Side-chain changes in a minibinder against a MarR family regulator

The target is a DNA-binding transcriptional regulator of the MarR family, from Actinomycetes. Its site is a mostly helical surface that mixes tryptophans with polar and charged side chains, and the binder is an 88-residue helical minibinder.

Target sequence: MGTDDHARLAADTWRVMFDLLIRSRPERDAVLAHLGLTANEYKALHSLNAEDGRTMKELAAEWQCDASTATWTVDRLQRLDLAERRVHPTDRRARLVVLTPQGARMRAELIRAMYAPPAEVLALDDAQLRALSAAVSPLRHDRHMDSGTVTA

Starting binder sequence: MEPVDELIEFYRALTPEQRERFFAELKAELGDLGEFLKNRLRAVAEKGEREGLSEEEVKEEARKALRSFYNMFMGDEIEDVRYKLLRE

This is the structural model for those sequences.
């Protein structure tokens, strides 16, 4: 396959995936509305877990925001009983933001609902799904890599 | 022009009464988040007066605050409020 044909196929493939994500956005928005959460609350919940705390500095860097914005966001989650601050185990001056049990349950539900496949993907037969899964598997990002950009 | 710069230019052209209405609409559309944005912009203006900042310095402080806000929050709601007020 020539270089121009390869680039054309890649672009067409990308367009199909991108259009699918756009068409499914109203369903994802409806999930957030049903659960009573805003997109930024989802973004913040996605960044947290119940076991490993995150510092405010780490969160502000990940969210590309200043300290005031990060604090407001965490205070919001705290008022919703979805997150709490606790003392860092080895540095009493530091605070770690962790999910509450309710926050962990909400995060798990959000992830399941937000990643629910659209009807067009569910309609593919088993052979098509296996082929698609194999084709996109190399595009998977590891959670611990520096390239962990949030996608739609 | 970036959305942050468009918002700054829009806001600076407003009279005091129009600014009050802008924030009232932000509060109505965004609730506590609209109040947070109002307080951030007020703090920039107060810093400008307190420290004798030039017009360009105040604009840069406003730009930083708004970029932080847009990065964490979806700016579409702010643009909806701005568009609503421009129709009047």
């Amino acid at each position: 396959m020539g270089t121009d044909d390869h680039a054309r196929l890649a672009a067409d493939t990308w367009r199909v995936m991108f259009d699918l994500l756009i068409r499914s956005r109203p369903e994802r928005d409806a999930v957030l509305a049903h659960l009573g959460l805003t997109a930024n609350e989802y973004k913040a919940l996605h960044s947290l877990n119940a076991e490993d705390g995150r510092t405010m500095k780490e969160l502000a860097a990940e969210w590309q925001c200043d300290a005031s914005t990060a604090t407001w966001t965490v205070d919001r989650l705290q008022r919703l009983d979805l997150a709490e601050r606790r003392v860092h185990p080895t540095d009493r001056r530091a605070r770690l933001v962790v999910l509450t049990p309710q926050g962990a349950r909400m995060r798990a539900e959000l992830i399941r609902a937000m990643y629910a496949p659209p009807a067009e993907v569910l309609a593919l037969d088993d052979a098509q799904l296996r082929a698609l899964s194999a084709a996109v598997s190399p595009l998977r990002h590891d959670r611990h890599m520096d390239s962990g950009t949030v996608t739609a | 022009m970036e959305p942050v710069d468009e918002l700054i230019e829009f806001y600076r052209a407003l009279t005091p009464e129009q600014r009050e209405r802008f924030f009232a609409e932000l509060k109505a559309e965004l609730g506590d988040l609209g109040e947070f944005l109002k307080n951030r912009l007020r703090a920039v203006a107060e810093k400008g007066e307190r420290e004798g900042l030039s017009e360009e310095e105040v604009k840069e402080e406003a730009r930083k605050a708004l970029r932080s806000f847009y990065n964490m929050f979806m700016g579409d709601e702010i643009e909806d409020v701005r568009y609503k007020l421009l129709r009047e």

All structures and outcomes here are model predictions, and none comes from an experiment.

At the start, binder helix 3 lies against target T69 and W72, with salt bridges from binder D32 to target R76 and from binder R40 to target D66. Helix 4 and the following loop meet target N40, K43 and the stretch from W63 to T73. Changes are always in the binder, and each variant is compared with the parent sequence, meaning the best design up to that point.

1. L33→A, D76→P and E77→V come together. L33 in helix 3 rests on target W72; in helix 5, D76 grazes target R25 and E77 has no lasting contact. Predicted binding is essentially unchanged, and the parent stays. A33 still reaches W72, binder D32 joins it there, and binder D80 pairs with R25, while binder S68 loses its packing against target D66.

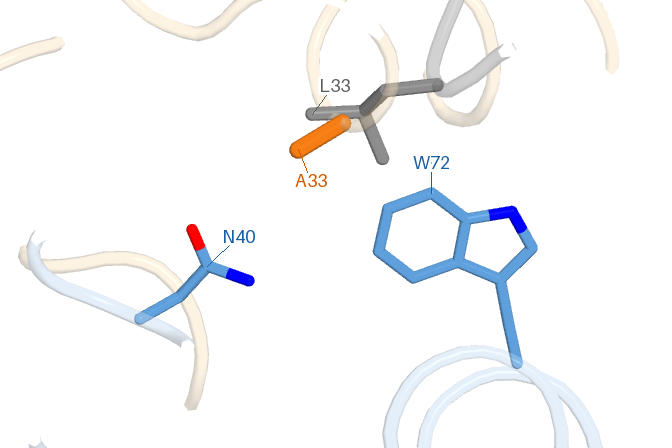
L33→A near target N40 and W72, with the old side chain gray, the new one orange and target residues blue. Dashes in these pictures mark polar contacts in a single prediction; only those that persist from model to model count as bonds in the text.

2. D32→W replaces the helix 3 aspartate that forms a salt bridge with target R76. The change is computed to be unfavorable. No reliable binding geometry emerges, so the reason is an inference: tryptophan offers the arginine no opposite charge and may be hard to accommodate.

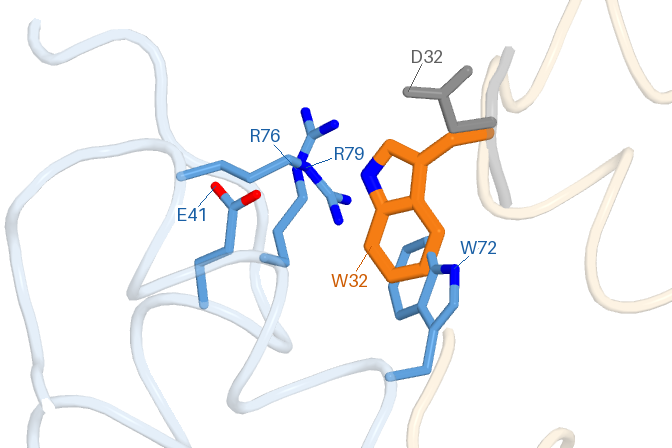
D32→W laid onto the parent's pose, near target E41, W72, R76 and R79.

3. This variant combines A65→V, F73→D and D76→P. Loop residue F73 lies against target N40, T69 and W72, A65 in helix 4 has no steady partner, and D76 brushes target R25. The modelled interface improves greatly, and this becomes the parent sequence. D73 now sits against target A39, V65 skims target D66, and P76 makes no lasting contact. Binder M72 gains a backbone hydrogen bond to target N40 and packing with target C65. Removing the ring may let the loop settle better, though no single change can take the credit.

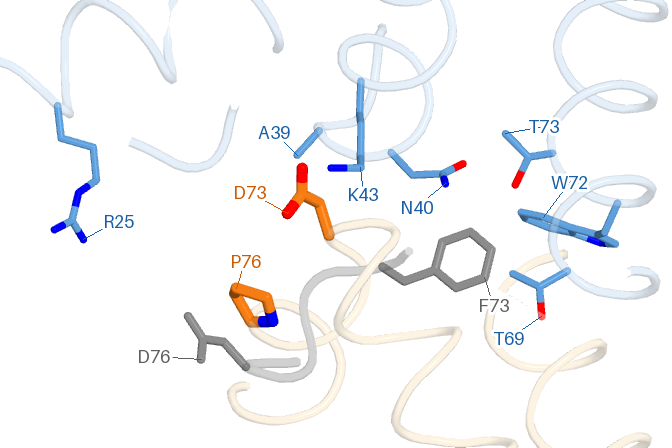
F73→D and D76→P, with target residues including R25, A39, N40 and W72.

4. M74→Y alters a helix 5 methionine that contacts target N40 and W72. Predicted affinity is much lower. The tyrosine keeps N40 and hydrogen bonds to target T73, but leaves W72, and binder M72 loses its backbone bond to N40. A rigid ring probably disturbs the neighboring backbone where a flexible chain can adapt.

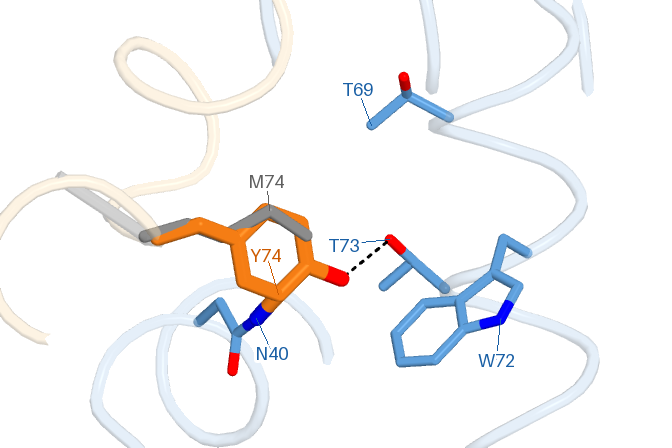
M74→Y beside target N40, T69, W72 and T73.

5. L33→Y puts an aromatic ring where leucine leans on target W72. It is predicted to be tolerated, with no clear gain, and is not kept. The tyrosine hydrogen bonds to target N40 and E41 and lies against W72 and R76. Meanwhile binder M72 loses its backbone bond to N40 and its contact with target T69, and binder M74 leaves W72, so gains and losses may cancel.

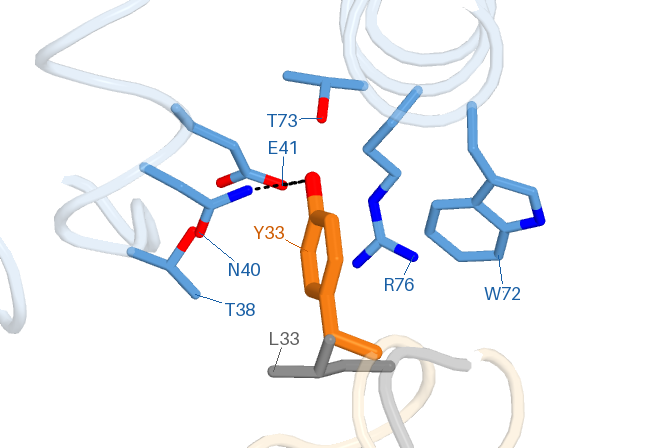
L33→Y, with target residues including N40, E41, W72 and R76.

6. D32→L, F69→H and E77→K change three lightly engaged residues. In this parent, D32 grazes target W72, R76 and R79, F69 in helix 4 grazes target T69, and E77 just reaches target T38. The set is predicted to be severely damaging, and the binder cannot be placed reliably. Losing an acid near two arginines is one plausible cause, but the effects cannot be separated.

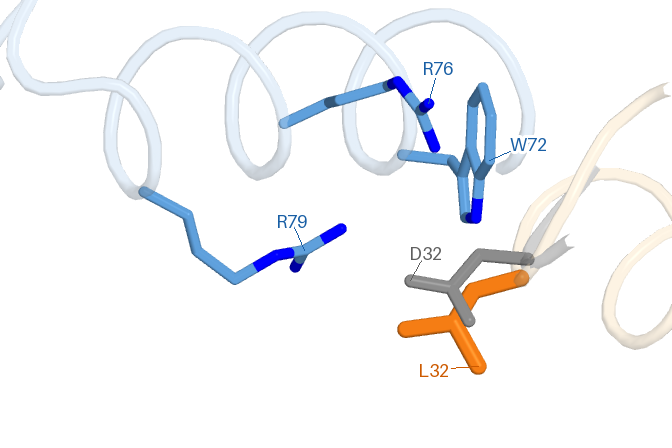
D32→L superimposed on the parent's pose, near target W72, R76 and R79.

7. L33→A, now alone, shortens the side chain resting on target W72. Predicted binding is improved, and A33 enters the parent sequence. Alanine retains the contact, while binder M74 loses its own with W72, so the contacts do not explain the gain. A methyl group seems sufficient here; the neutral result in variant 1 involves another parent and two accompanying changes.

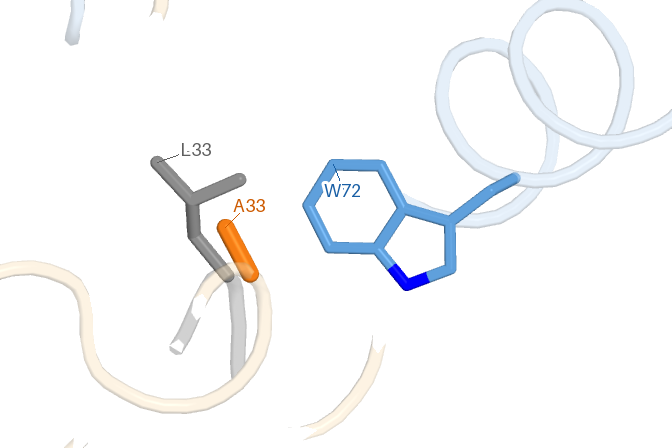
L33→A next to target W72.

8. K59→I, V65→L and N71→R all fall in helix 4. K59 has no steady partner and V65 skims target D66, whereas N71 makes a backbone hydrogen bond to target K43 and also bonds to the backbone of target Q64. The modelled interface deteriorates sharply. R71 keeps the Q64 bond but loses K43, and binder R40 loses its bond to target T69. With I59 making no contact and L65 only faint ones, the long arginine is the likeliest cause.

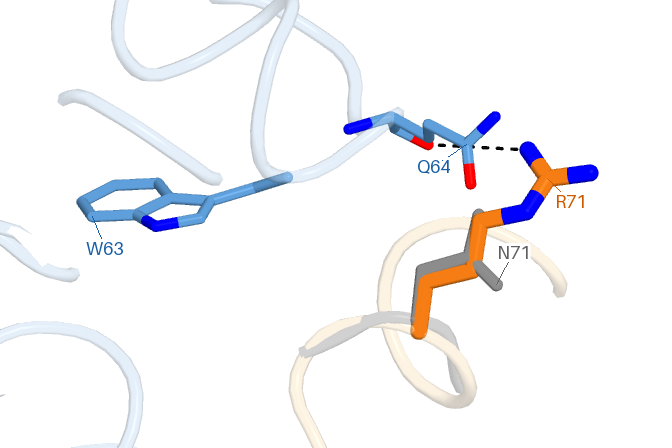
N71→R beside target W63 and Q64.

9. A13→S, D73→F and L86→F are made together. D73 sits against target A39, while A13 in helix 1 and L86 in helix 5 do not engage the target. This is computed to be strongly unfavorable. F73 returns to target N40 and W72, the binder shifts, and N40 loses both its backbone bond with binder M72 and its packing with binder M74. S13 and F86 remain out of contact, which points to the ring at 73, in line with variant 3.

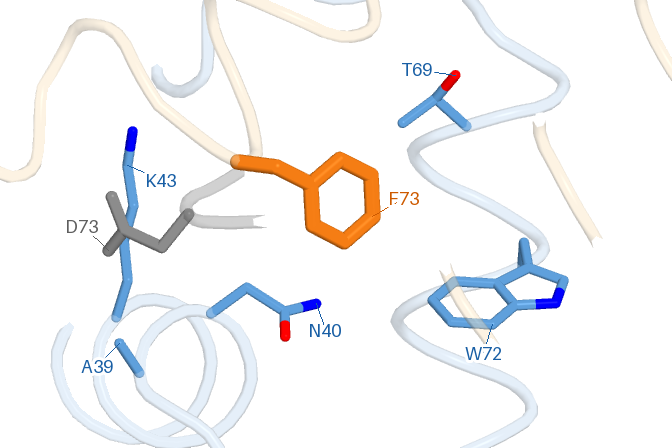
D73→F among target A39, N40, K43, T69 and W72.

10. D32→E and A33→Q are joined by M72→G. D32 lightly touches target W72 and R76, and A33 rests on W72. M72 in helix 4 nestles among target K43, W63, C65, T69 and T73, with a backbone bond to N40. Predicted binding is greatly reduced, and no dependable complex results. Glycine would empty that pocket and could loosen the helix, although the other changes may contribute.

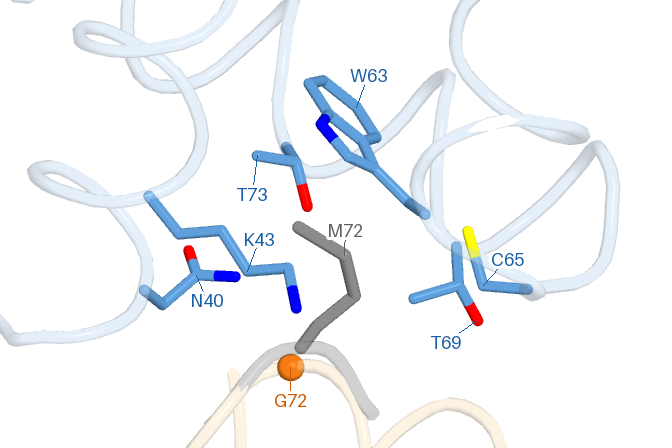
M72→G laid onto the parent's pose, among target N40, K43, W63, C65, T69 and T73.

11. F36→H swaps the helix 3 ring that covers target S68, T69 and W72. Predicted affinity is lower. Histidine keeps only W72, and binder M72 loses T69, although binder R40 gains a hydrogen bond to target S68. The smaller, more polar ring probably covers this patch less well.

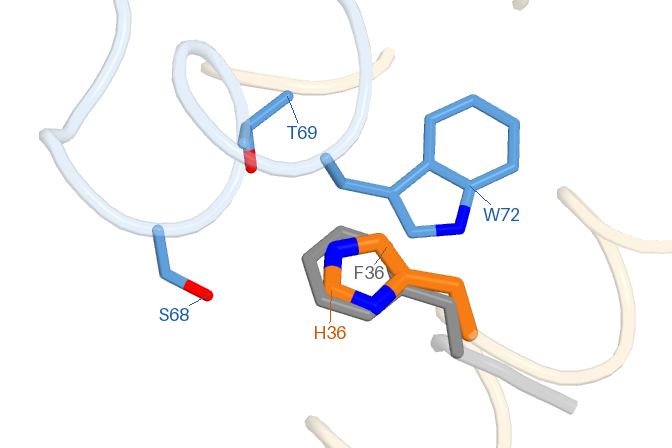
F36→H against target S68, T69 and W72.

12. V65→N, S68→F and M72→I alter helix 4. V65 grazes target D66, and M72 fills the pocket beside target W63. Binder S68 hydrogen bonds to both the backbone and side chain of D66 while touching target C65 and T69. The combination is predicted to be highly damaging, leaving the binder's position uncertain. Phenylalanine cannot make serine's side-chain bonds and branched isoleucine may fit the pocket poorly, but neither is tested alone.

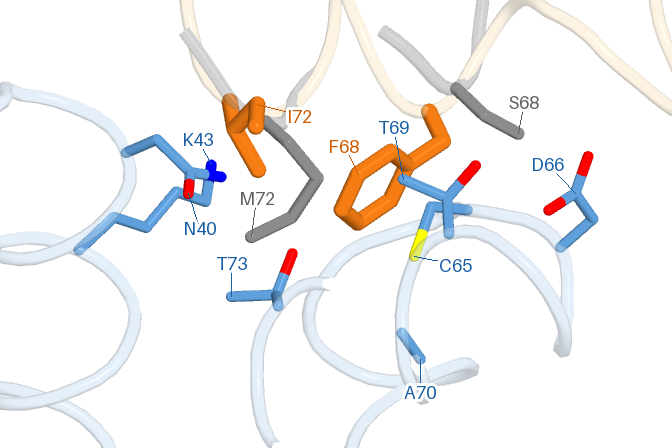
M72→I and S68→F overlaid on the parent's pose, with target residues including K43, C65, D66 and T69.

13. E77→V replaces a helix 5 glutamate that has no persistent target contact. The change is predicted to be advantageous and is carried into the parent sequence. Valine itself only brushes target R25, but binder D73 gains a salt bridge with target K43 and binder D32 settles against target W72. Binder M72 trades its backbone bond with target N40 for packing and leaves target T69, while binder R40 leaves target S68. The benefit looks indirect, perhaps a small adjustment in how the binder sits, and it is not apparent in the combination of variant 1.

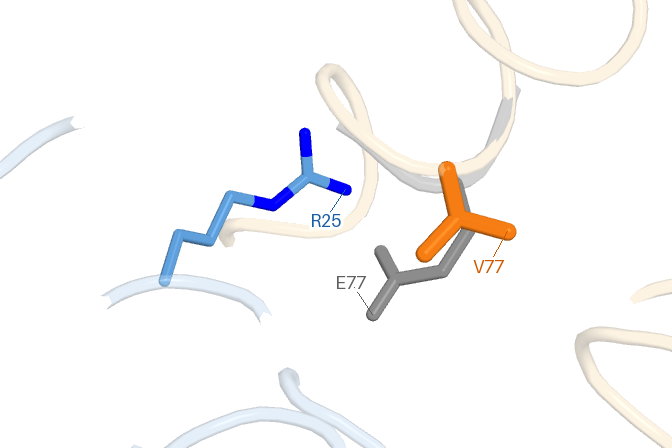
E77→V near target R25, with the old binder laid onto the new pose.

14. N71→W replaces the asparagine bonded to target K43 and the backbone of target Q64. The modelled interface deteriorates markedly. Tryptophan keeps the K43 bond and engages target W63 and C65, but gives up Q64. Binder M72 loses K43 and W63, and binder D32 leaves target W72. The large ring seems to win its contacts at the methionine's expense.

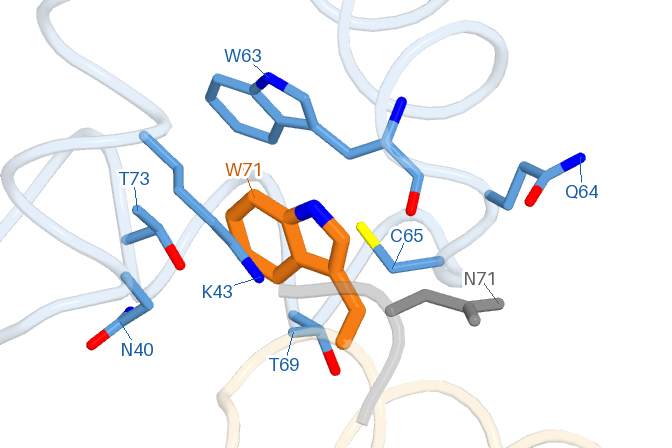
N71→W, with target residues including K43, W63, Q64 and C65.

15. This variant carries F36→M, F69→H and N71→V. F36 covers target T69 and W72, F69 just reaches T69, and N71 bonds to target K43 and Q64. Predicted affinity is far lower, with no trustworthy pose to inspect. Losing the ring at 36 and the amide at 71 may weaken two parts of the site at once, and a role for H69 cannot be excluded.

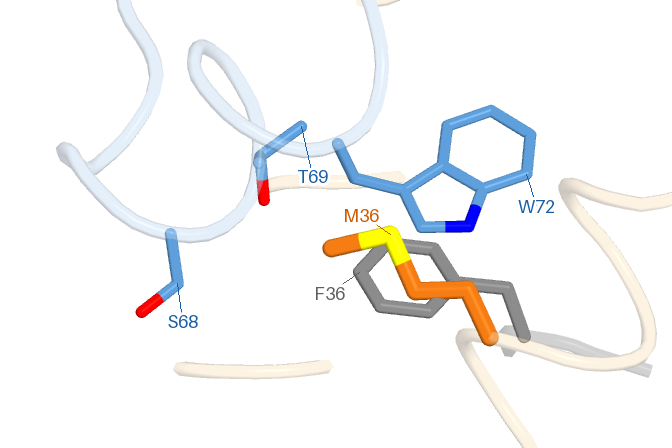
F36→M near target S68, T69 and W72.

16. A33→L, D73→K and V77→M are combined. A33 rests on target W72, D73 pairs with target K43, and V77 brushes target R25. Predicted binding is reduced. L33 keeps W72, M77 has no steady contact, and K73 lies against target A39 and K43, bringing positive charges together. Binder D32 also loses target W72 and R76. Repulsion is a likely factor, though the variant also removes two individually favorable residues.

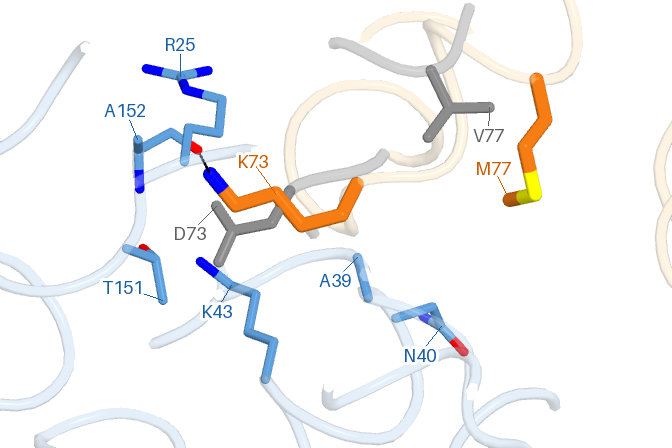
D73→K and V77→M, with target residues including R25, A39, N40 and K43.

17. L66→F accompanies N71→R and P76→D. L66 in helix 4 has no steady partner, N71 bonds to target K43 and Q64, and P76 grazes target R25. Together they are computed to be very unfavorable. F66 stays out of contact and D76 gains a salt bridge with R25, but R71 loses the Q64 backbone bond and binder D73 loses its pairing with K43. As in variant 8, suspicion falls on the arginine without isolating it.

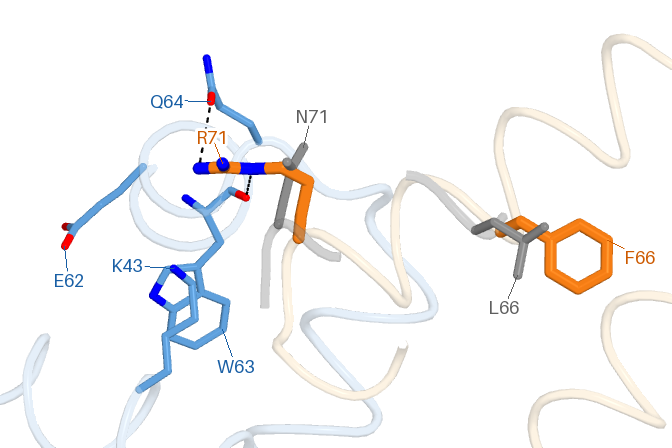
N71→R and L66→F, with target K43, E62, W63 and Q64.

18. D32→V replaces the aspartate that lies against target W72 and pairs with target R76. It is predicted to be severely damaging, and no reliable placement is found. Valine lacks the charge and is a modest helix former. Since tryptophan also does poorly here, loss of the carboxylate is the simplest shared explanation.

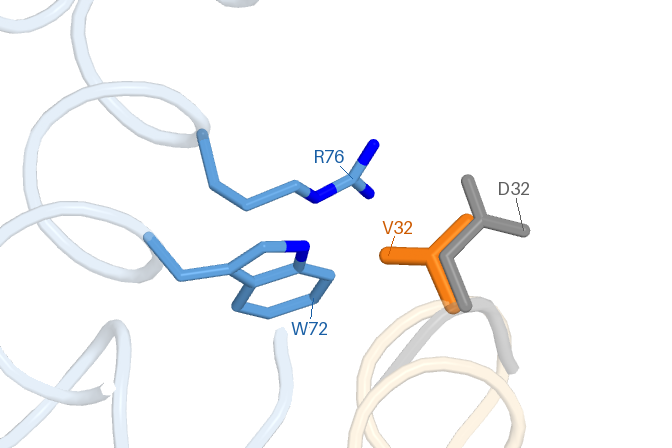
D32→V laid onto the parent's pose, beside target W72 and R76.

The best design overall is variant 13, which carries L33→A, A65→V, F73→D, D76→P and E77→V. Its predicted binding is greatly improved over the start, and its interface is modelled with confidence.

Final binder sequence: MEPVDELIEFYRALTPEQRERFFAELKAELGDAGEFLKNRLRAVAEKGEREGLSEEEVKEEARKVLRSFYNMDMGPVIEDVRYKLLRE

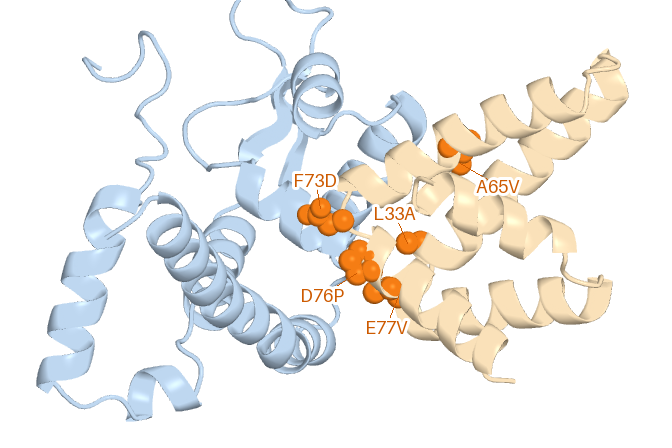
The whole final complex, with the target pale blue, the binder pale orange and side chains that differ from the start as orange spheres.

For this target, the predictions favor a hydrophobic center with closely fitted polar groups around it. Binder M72 supplies a flexible chain among target N40, K43, W63, C65 and T73, and binder F36 lays a nonpolar ring over target T69 and W72. Beside W72, alanine is preferred at binder position 33, where tyrosine does no better than leucine. Short polar residues read the target's loop, with binder S68 bonding to target D66 and binder N71 to the backbone of target Q64.

The favored charges are complementary: binder D32 with target R76, binder D73 with target K43, binder R40 with target D66, and binder D80 with target R25, although R40 and D80 are never varied. In helix 5, the predictions prefer methionine to tyrosine at 74, against target N40, and valine to glutamate at 77.

They argue against hydrophobic replacements for binder D32, histidine at 36 and a bulky residue at 71. Less directly, the combined changes warn against phenylalanine or lysine at 73, a large ring at 68 and loss of the methionine at 72. A new hydrogen bond or salt bridge is not enough to raise predicted affinity, so check what the neighboring residues lose when it forms.